# Nanobody replacements at the surface of an antitoxin domain

The nanobody covers a surface of helices and loops on its target, an antitoxin Xre/MbcA/ParS-like toxin-binding domain-containing protein. This surface mixes nonpolar and charged side chains and includes the C-terminal tail of the chain shown.

Target sequence: MSMQDMYLSAFKQEHWDTFVELFDEWYATLPTEWKEEARLRGIPEDIGRVLLCEMKDSALKWIEKKVPALGDQSPASYLETEEGTNALRAAILRMPR

Starting nanobody: EVQLVESGGGLVQPGGSLRLSCAASGFNFRLSTMSWVRQAPGKGLEWVAVIYVVESLADYVDSVKGRFTISRDNAKKSLYLQMNSLRAEDTAVYYCARHDTKDFDNWTPENLVRGQGTLVTVSS

The predicted pose of the binder on its target:
Amino acid sequence: MSMQDMYLSAFKQEHWDTFVELFDEWYATLPTEWKEEARLRGIPEDIGRVLLCEMKDSALKWIEKKVPALGDQSPASYLETEEGTNALRAAILRMPR
Amino acid sequence: EVQLVESGGGLVQPGGSLRLSCAASGFNFRLSTMSWVRQAPGKGLEWVAVIYVVESLADYVDSVKGRFTISRDNAKKSLYLQMNSLRAEDTAVYYCARHDTKDFDNWTPENLVRGQGTLVTVSS
């Protein structure tokens, strides 16, 4: 069983939606250029909201990095499929913050 | 200044229950991952439970699953651990802890910030 499969099995849309809403006010304060860059790189808007708030422009580099908590795969590789994207959501929600 | 103050420890018989509380201040509690860790006499620090930002989502060390419940009250900035069916091996100082991570790539518990602890003794 892959790390993606483990995260996917733990994914629930209601958990993610509740989590993302916490970032609404913070996200509104961020530079438009960061939001546009994330969009152009194909980062889903909801994921971008969380990552840009917490990581600022470093989110754009993190997307490409191999991450141990993701099984040494990049967030970008997770984003290649719908199932991988939900797995990434479940993983982001579980980041220690 | 970050403060974590644990309470609720005491002496209890095997099979008994205790509820631990932690009052938190000095940080954004609502957006923090919170944990309970414990240290048994003469042993190292052991992770017990974690509760995420979505308070219905939690994980536990196997030895306490089904017996312990972690919960949070974001309005009161408080963390709780309900401990049921206590066993002698649960005897430890219990600490409320938060992860102070500046490295989003490494989700390790090494940099936990914890309070002074509350002693739980499970003995006949």

Numbering runs sequentially along each chain, without an antibody scheme. The binder's CDR1 and CDR2 loops meet the target between H15 and W26 and along the tail, from L93 to R97. CDR3 reaches target M55, W62, K65, M95 and P96.

All structures and changes in binding are computed by a model, not measured. Each round modifies the working design, the best so far, and is compared with it.

## The tail and its flanking helices

Round 1 combines the binder replacements T33I, Y52F and T101I. T33 shares a backbone hydrogen bond with target R97, Y52 rests on target R94, and T101 grazes target P96 and R97. The variant ranks far worse. It has no reliable predicted placement, so contacts cannot explain the result, although each replacement removes a hydroxyl near the tail.

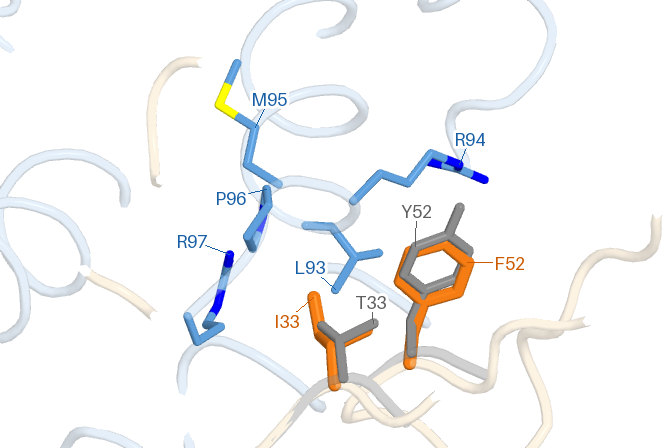
T33I and Y52F beside target L93 to R97, with old side chains in gray, new ones in orange and target residues in blue. Here and below, any dashes link polar atoms that lie close in one sampled model; only those that persist from model to model count as bonds in the text.

Round 2 tries R30Y, T33D and D105Y. R30 lies against target L22, T33 bonds to the tail, and D105 forms a hydrogen bond with target W62 and a salt bridge with K65. This combination ranks far worse, and its position on the target is uncertain. Removing the charge that pairs with K65 is one possible cause.

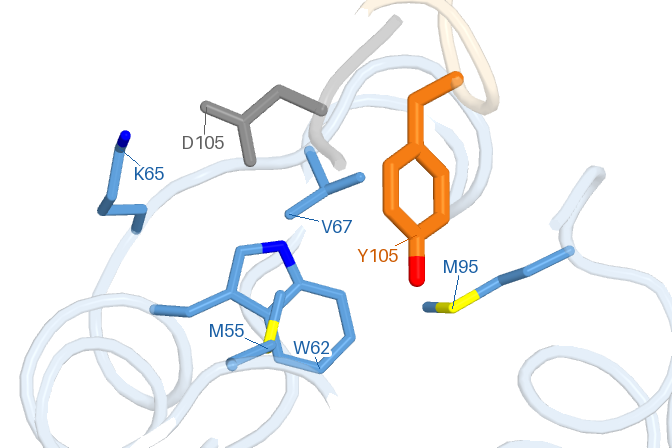
D105Y near target M55, W62 and K65, with the variant laid onto the earlier design's pose.

Round 3 introduces V53M, L57Y and F104Y. V53 touches target F19 and R97, L57 meets L93 and R94, and F104 sits against M55, W62 and M95. The design ranks about the same and is not kept. M53 adds target L22 and F23, Y57 reaches H15 and hydrogen-bonds to R94, and Y104 bonds to the E54 backbone. Binder R30 and L31 lose target L22, which may offset those gains.

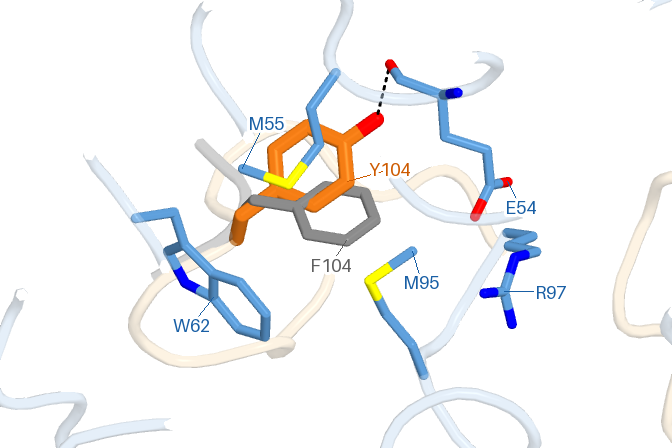
F104Y among target E54, M55, W62, M95 and R97.

In round 4, T33E, H99I and T101Y alter the threonine bonded to target R97, the histidine resting on P96 and the threonine that skims both. The result ranks far worse, with no dependable model of the complex. Every variant so far that lacks a reliable pose replaces T33, which suggests a sensitive position without isolating it.

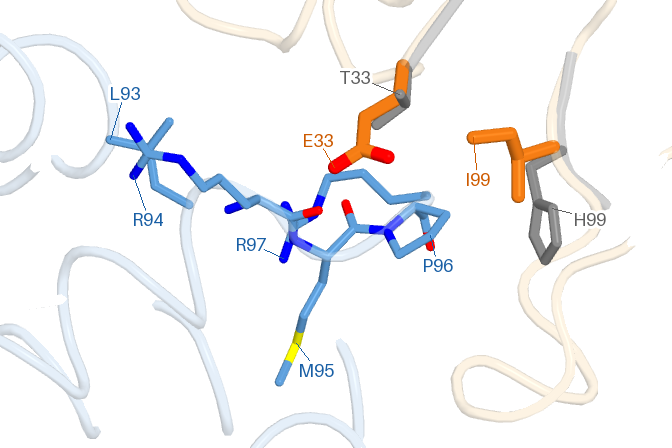
T33E and H99I beside target L93 to R97, with the variant superimposed on the earlier design's pose.

Round 5 makes L31M, F104Y and W107F. L31 contacts target L22 and W26, F104 covers M55, W62 and M95, and W107 leans on P96. The variant ranks better and becomes the working design. M31 meets target F23, Y104 hydrogen-bonds to E54 and through its backbone to W62, and F107 nestles among A69, A91, M95 and P96. Binder D59 gains a salt bridge with target R94. The smaller ring at 107 may fit where tryptophan cannot, though no single replacement can take the credit.

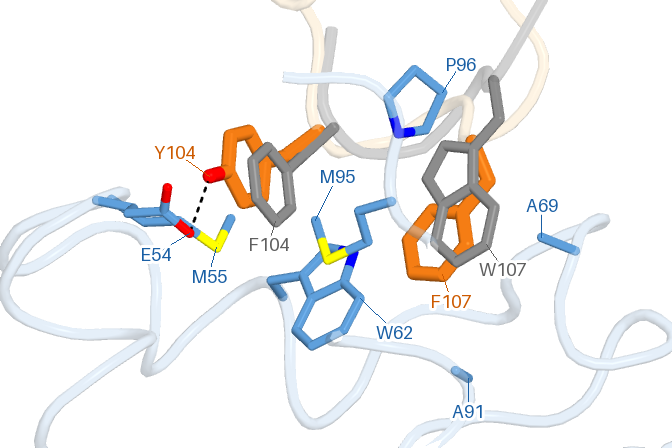
F104Y and W107F with target E54, M55, W62, A69, A91, M95 and P96.

## CDR2 beside target H15, L93 and R94

Round 6 tests L57G alone, removing a side chain that lies against target H15, L93 and R94. It ranks far worse, and the binder can no longer be placed reliably. Glycine probably leaves a gap at these helices and may also loosen the loop.

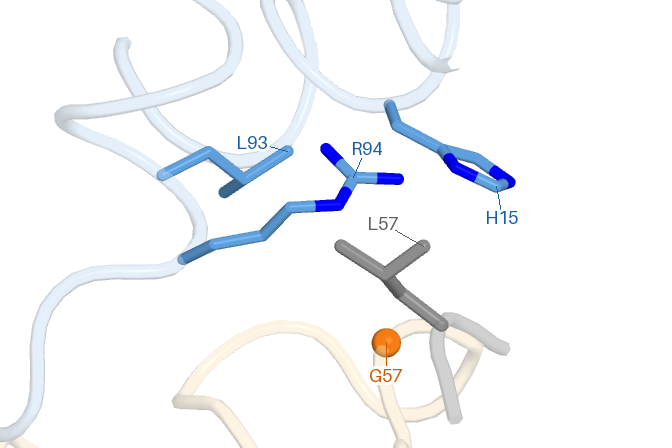
L57G beside target H15, L93 and R94.

Round 7 pairs L57F, at the same site, with S32K, where serine only brushes target R97. Together they rank far worse. F57 keeps target L93 and R94 but loses H15, while K32 lies along R97 and bonds to its backbone. Lysine next to arginine may bring charge repulsion, or the ring may fit poorly, although round 3 accommodates a tyrosine at 57.

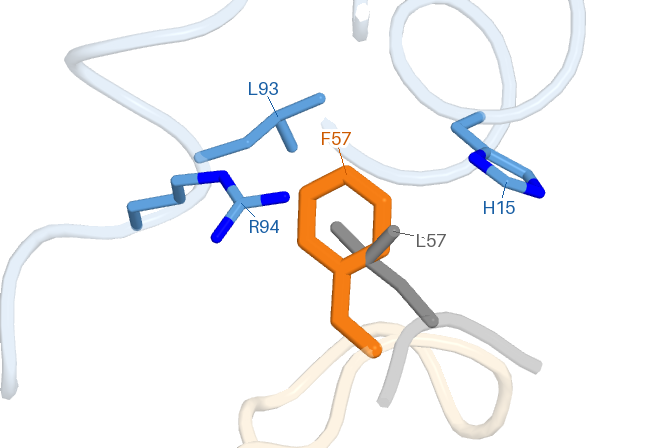
L57F with target H15, L93 and R94.

## CDR3 and CDR1 around the tail

Round 8 brings D59P, T101R and Y104R. D59 pairs with target R94, T101 lightly touches the tail, and Y104 engages E54, M55, W62 and M95. The design ranks far worse. P59 loses the salt bridge, R101 lies against target R97, and R104 retains only M55. The lost charge pair, the missing ring and the added positive charge could each contribute.

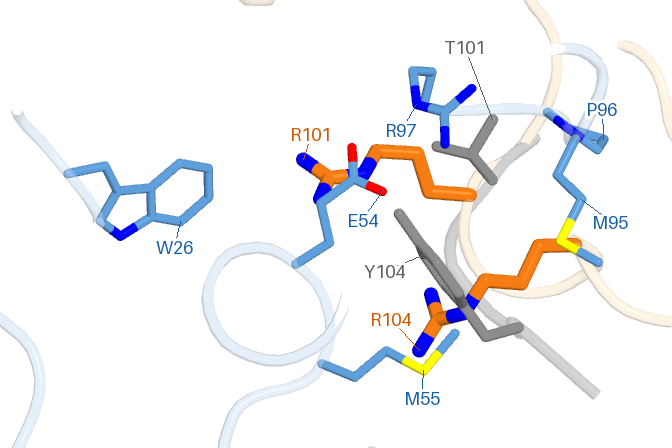
Y104R and T101R near target E54, M55 and M95 to R97.

The replacements in round 9 are R30V and F107Y. R30 now only grazes target L22, while F107 sits among A69, A91, M95 and P96. This pair ranks worse. V30 makes no lasting contact, and Y107 gives up target A91 and M95 while gaining P68. Binder T33 also loses a hydrogen bond to the target R97 backbone. The added hydroxyl may be unwelcome in the ring's largely nonpolar site.

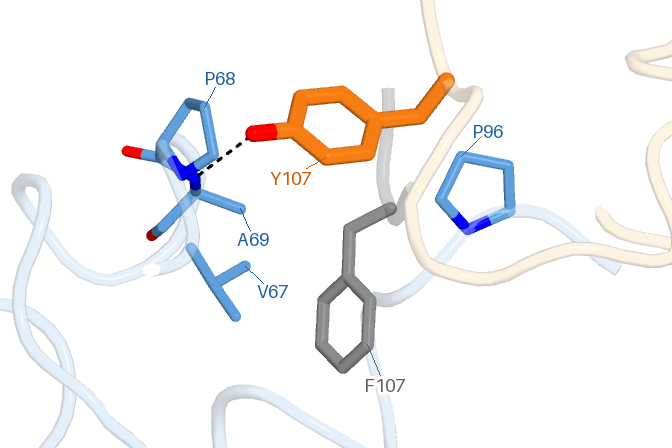
F107Y near target V67, P68, A69 and P96, with the old binder laid onto the new pose.

Round 10 changes only the methionine that touches target F23, through M31R. The variant ranks far worse. R31 contacts target W26 instead, and losses spread across the interface: binder T33 and Y104 lose hydrogen bonds, and F107 leaves target A91. A charged group in this nonpolar patch plausibly shifts the whole binder.

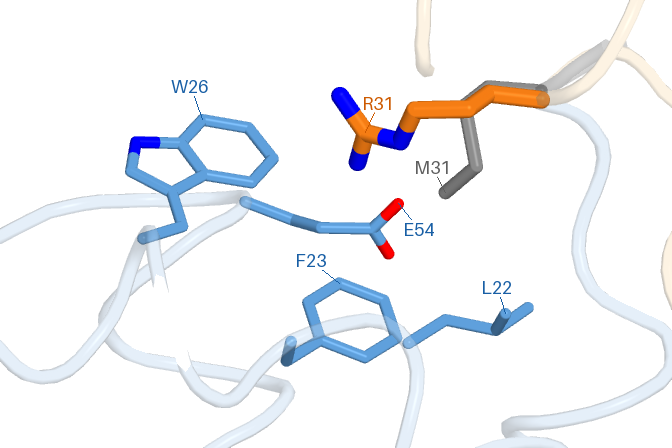
M31R with target L22, F23, W26 and E54.

Round 11 combines T101S and L112Y. T101 skims target P96 and R97, and L112 has no persistent contact. The pair ranks better and is carried forward. Neither new residue holds a target contact, so any benefit is probably indirect, perhaps through the shape of CDR3. Binder Y104 now bonds to the backbone of target E54, D105 gains a backbone hydrogen bond with A69, and F107 adds R94.

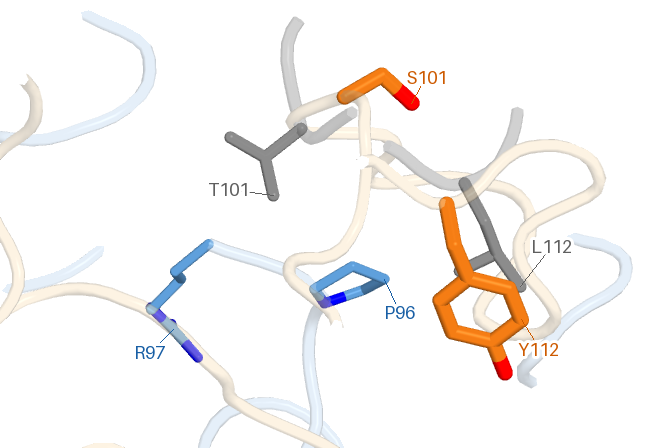
T101S and L112Y shown with target P96 and R97.

## The helix around target F19

Round 12 lengthens neighboring side chains with V53M and V54M. V53 touches target F19, and V54 touches H15, T18 and F19. The design ranks far worse. M53 additionally reaches target L22, F23 and R97, and M54 keeps the valine's partners, but binder R30, L57 and F107 lose target L22, H15 and A91, respectively. Since V53M appears in round 3 without a net penalty, crowding from M54 or from the pair is a reasonable suspicion.

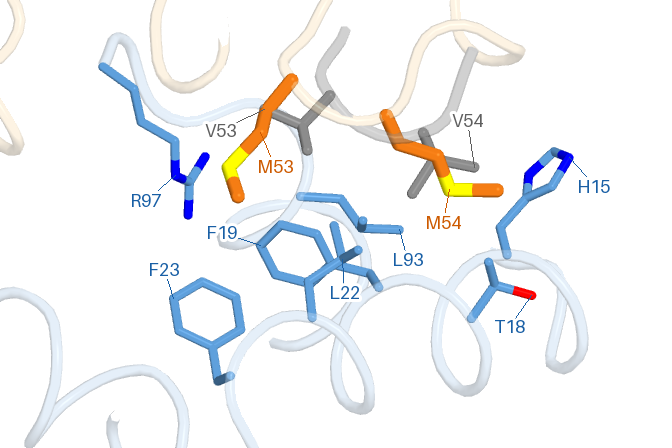
V53M and V54M against target H15, T18, F19, L22 and F23.

## CDR3 between target W62, A69 and P96

Round 13 tests F107Y by itself, at a ring that now contacts target A69, A91, R94, M95 and P96. It ranks worse. Y107 keeps only P96, and the binder loses both the D59 salt bridge and the D105 bond to target A69. Here the hydroxyl is the only difference, supporting the inference that this site prefers a plain phenyl ring.

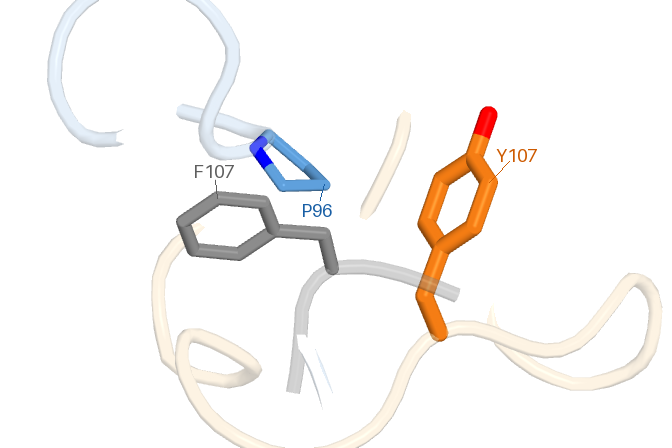
F107Y beside target P96, with the old binder superimposed on the new pose.

Round 14 applies M31L, D105F and N106D. M31 lightly touches target L22, F23 and R97, D105 bonds with W62, K65 and A69, and N106 brushes P68, A69 and P96. The combination ranks far worse. L31 returns to target L22 and W26, F105 rests on W62 and M95, and D106 has no stable partner. Nonpolar contact at 105 probably fails to make up for the aspartate's polar bonds, though the other replacements may share the cost.

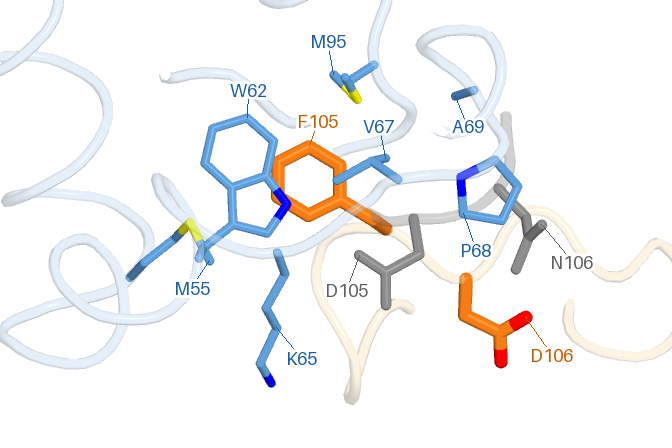
D105F and N106D near target W62, K65, P68, A69 and M95.

In round 15, D105P and F107L replace that same aspartate and the ring lodged between target A69 and the tail. The variant ranks worse. P105 touches target M55 and W62, while L107 holds only P96. Proline has neither a charge for K65 nor a backbone NH, and leucine may fill the ring's site incompletely.

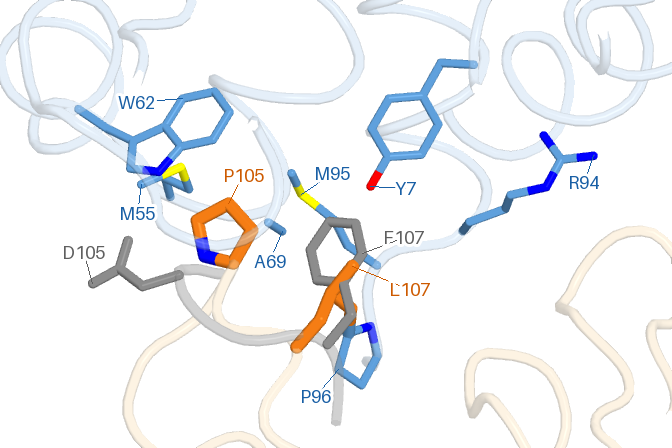
F107L and D105P with target M55, W62, A69, R94, M95 and P96.

Round 16 makes H99W and Y104M. H99 rests on target P96, while Y104 bonds to the E54 backbone and covers M55, W62 and M95. These replacements rank far worse. W99 still touches P96, and M104 keeps the tyrosine's neighbors and adds target L51, but lacks its hydrogen bond. Binder T33 and D105 also lose bonds to the target backbone, so either bulk at 99 or the missing ring may disturb the fit.

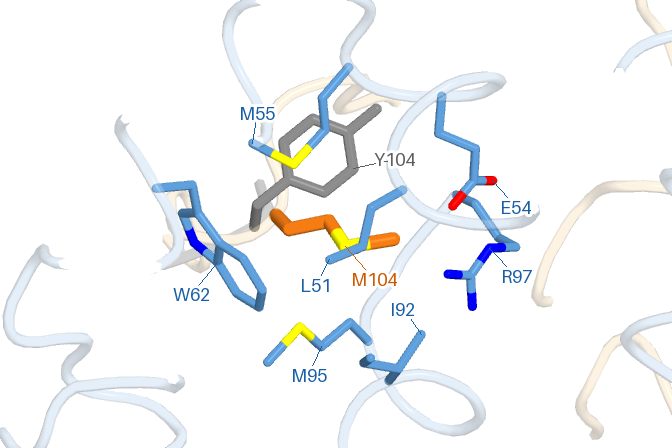
Y104M among target L51, E54, M55, W62 and M95.

Round 17 introduces T33D, D103L and N106F. T33 hydrogen-bonds to the backbone of target M95 and R97, D103 grazes P96, and N106 skims P68, A69 and P96. The result ranks far worse. D33 keeps its bonds to R97 but not M95, L103 gains target E54, M95 and R97, and F106 finds no lasting contact. Binder D105, although unchanged, loses its bonds to target W62, K65 and A69, which suggests a costly rearrangement of CDR3.

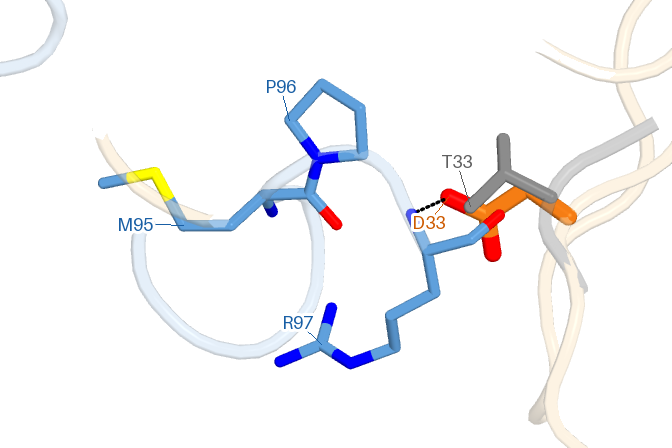
T33D beside target M95, P96 and R97.

Round 18 tests P109L, at a proline with no persistent target contact. The variant ranks better and becomes the working design. L109 settles against target P96, binder N106 gains P68, and V53 regains R97. In exchange, H99 leaves target P96, L57 leaves H15, and the D59 salt bridge disappears. Leucine may cover P96 more effectively, or removing proline may let the loop relax.

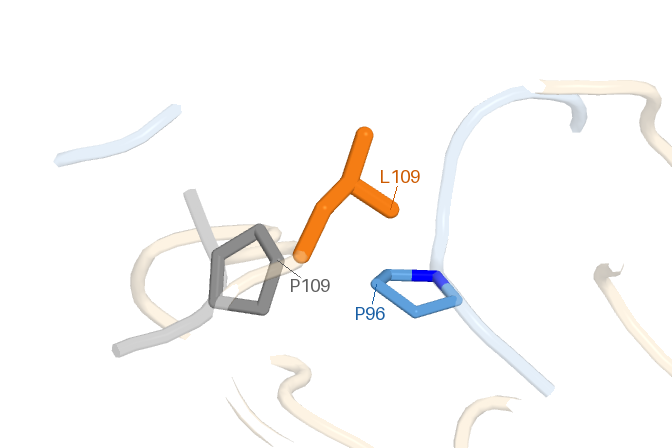
P109L beside target P96.

## The whole interface

The best design overall comes from round 18 and carries L31M, T101S, F104Y, W107F, P109L and L112Y. It ranks far better than the start, and its interface is predicted with confidence.

Final nanobody: EVQLVESGGGLVQPGGSLRLSCAASGFNFRMSTMSWVRQAPGKGLEWVAVIYVVESLADYVDSVKGRFTISRDNAKKSLYLQMNSLRAEDTAVYYCARHDSKDYDNFTLENYVRGQGTLVTVSS

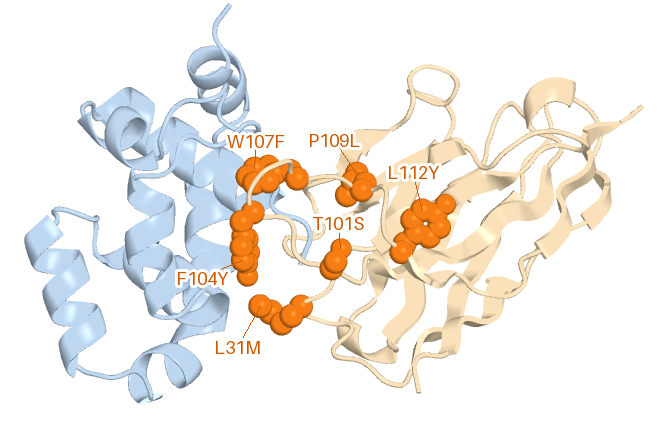
The final complex, with the target in pale blue, the binder in pale orange and side chains that differ from the start as orange spheres.

The predictions favor a binder that surrounds the target's tail with closely fitting nonpolar groups and well-placed polar bonds. In CDR3, they favor phenylalanine at 107 among target A69, A91 and R94 to P96, and leucine at 109 on P96. Single replacements support both choices. Evidence from combined replacements points to tyrosine at 104, covering target M55, W62 and M95 while bonding to E54, and to aspartate at 105 opposite K65. Binder S101 and Y112 are favored as a pair, without direct contact.

In CDR1 and CDR2, the predictions favor an uncharged, nonpolar residue such as methionine at 31 for target L22 and F23, and a substantial side chain such as leucine at 57 for L93 and R94. Less directly, they support keeping threonine at 33 against the R97 backbone and compact valines at 53 and 54 beside F19.

The clearest choices to avoid are glycine at 57, arginine at 31 and tyrosine at 107. Paired methionines at 53 and 54 are also disfavored, as is every tested combination that replaces T33 or D105. Extra contact at one position often comes with weaker predicted binding when established contacts are lost elsewhere.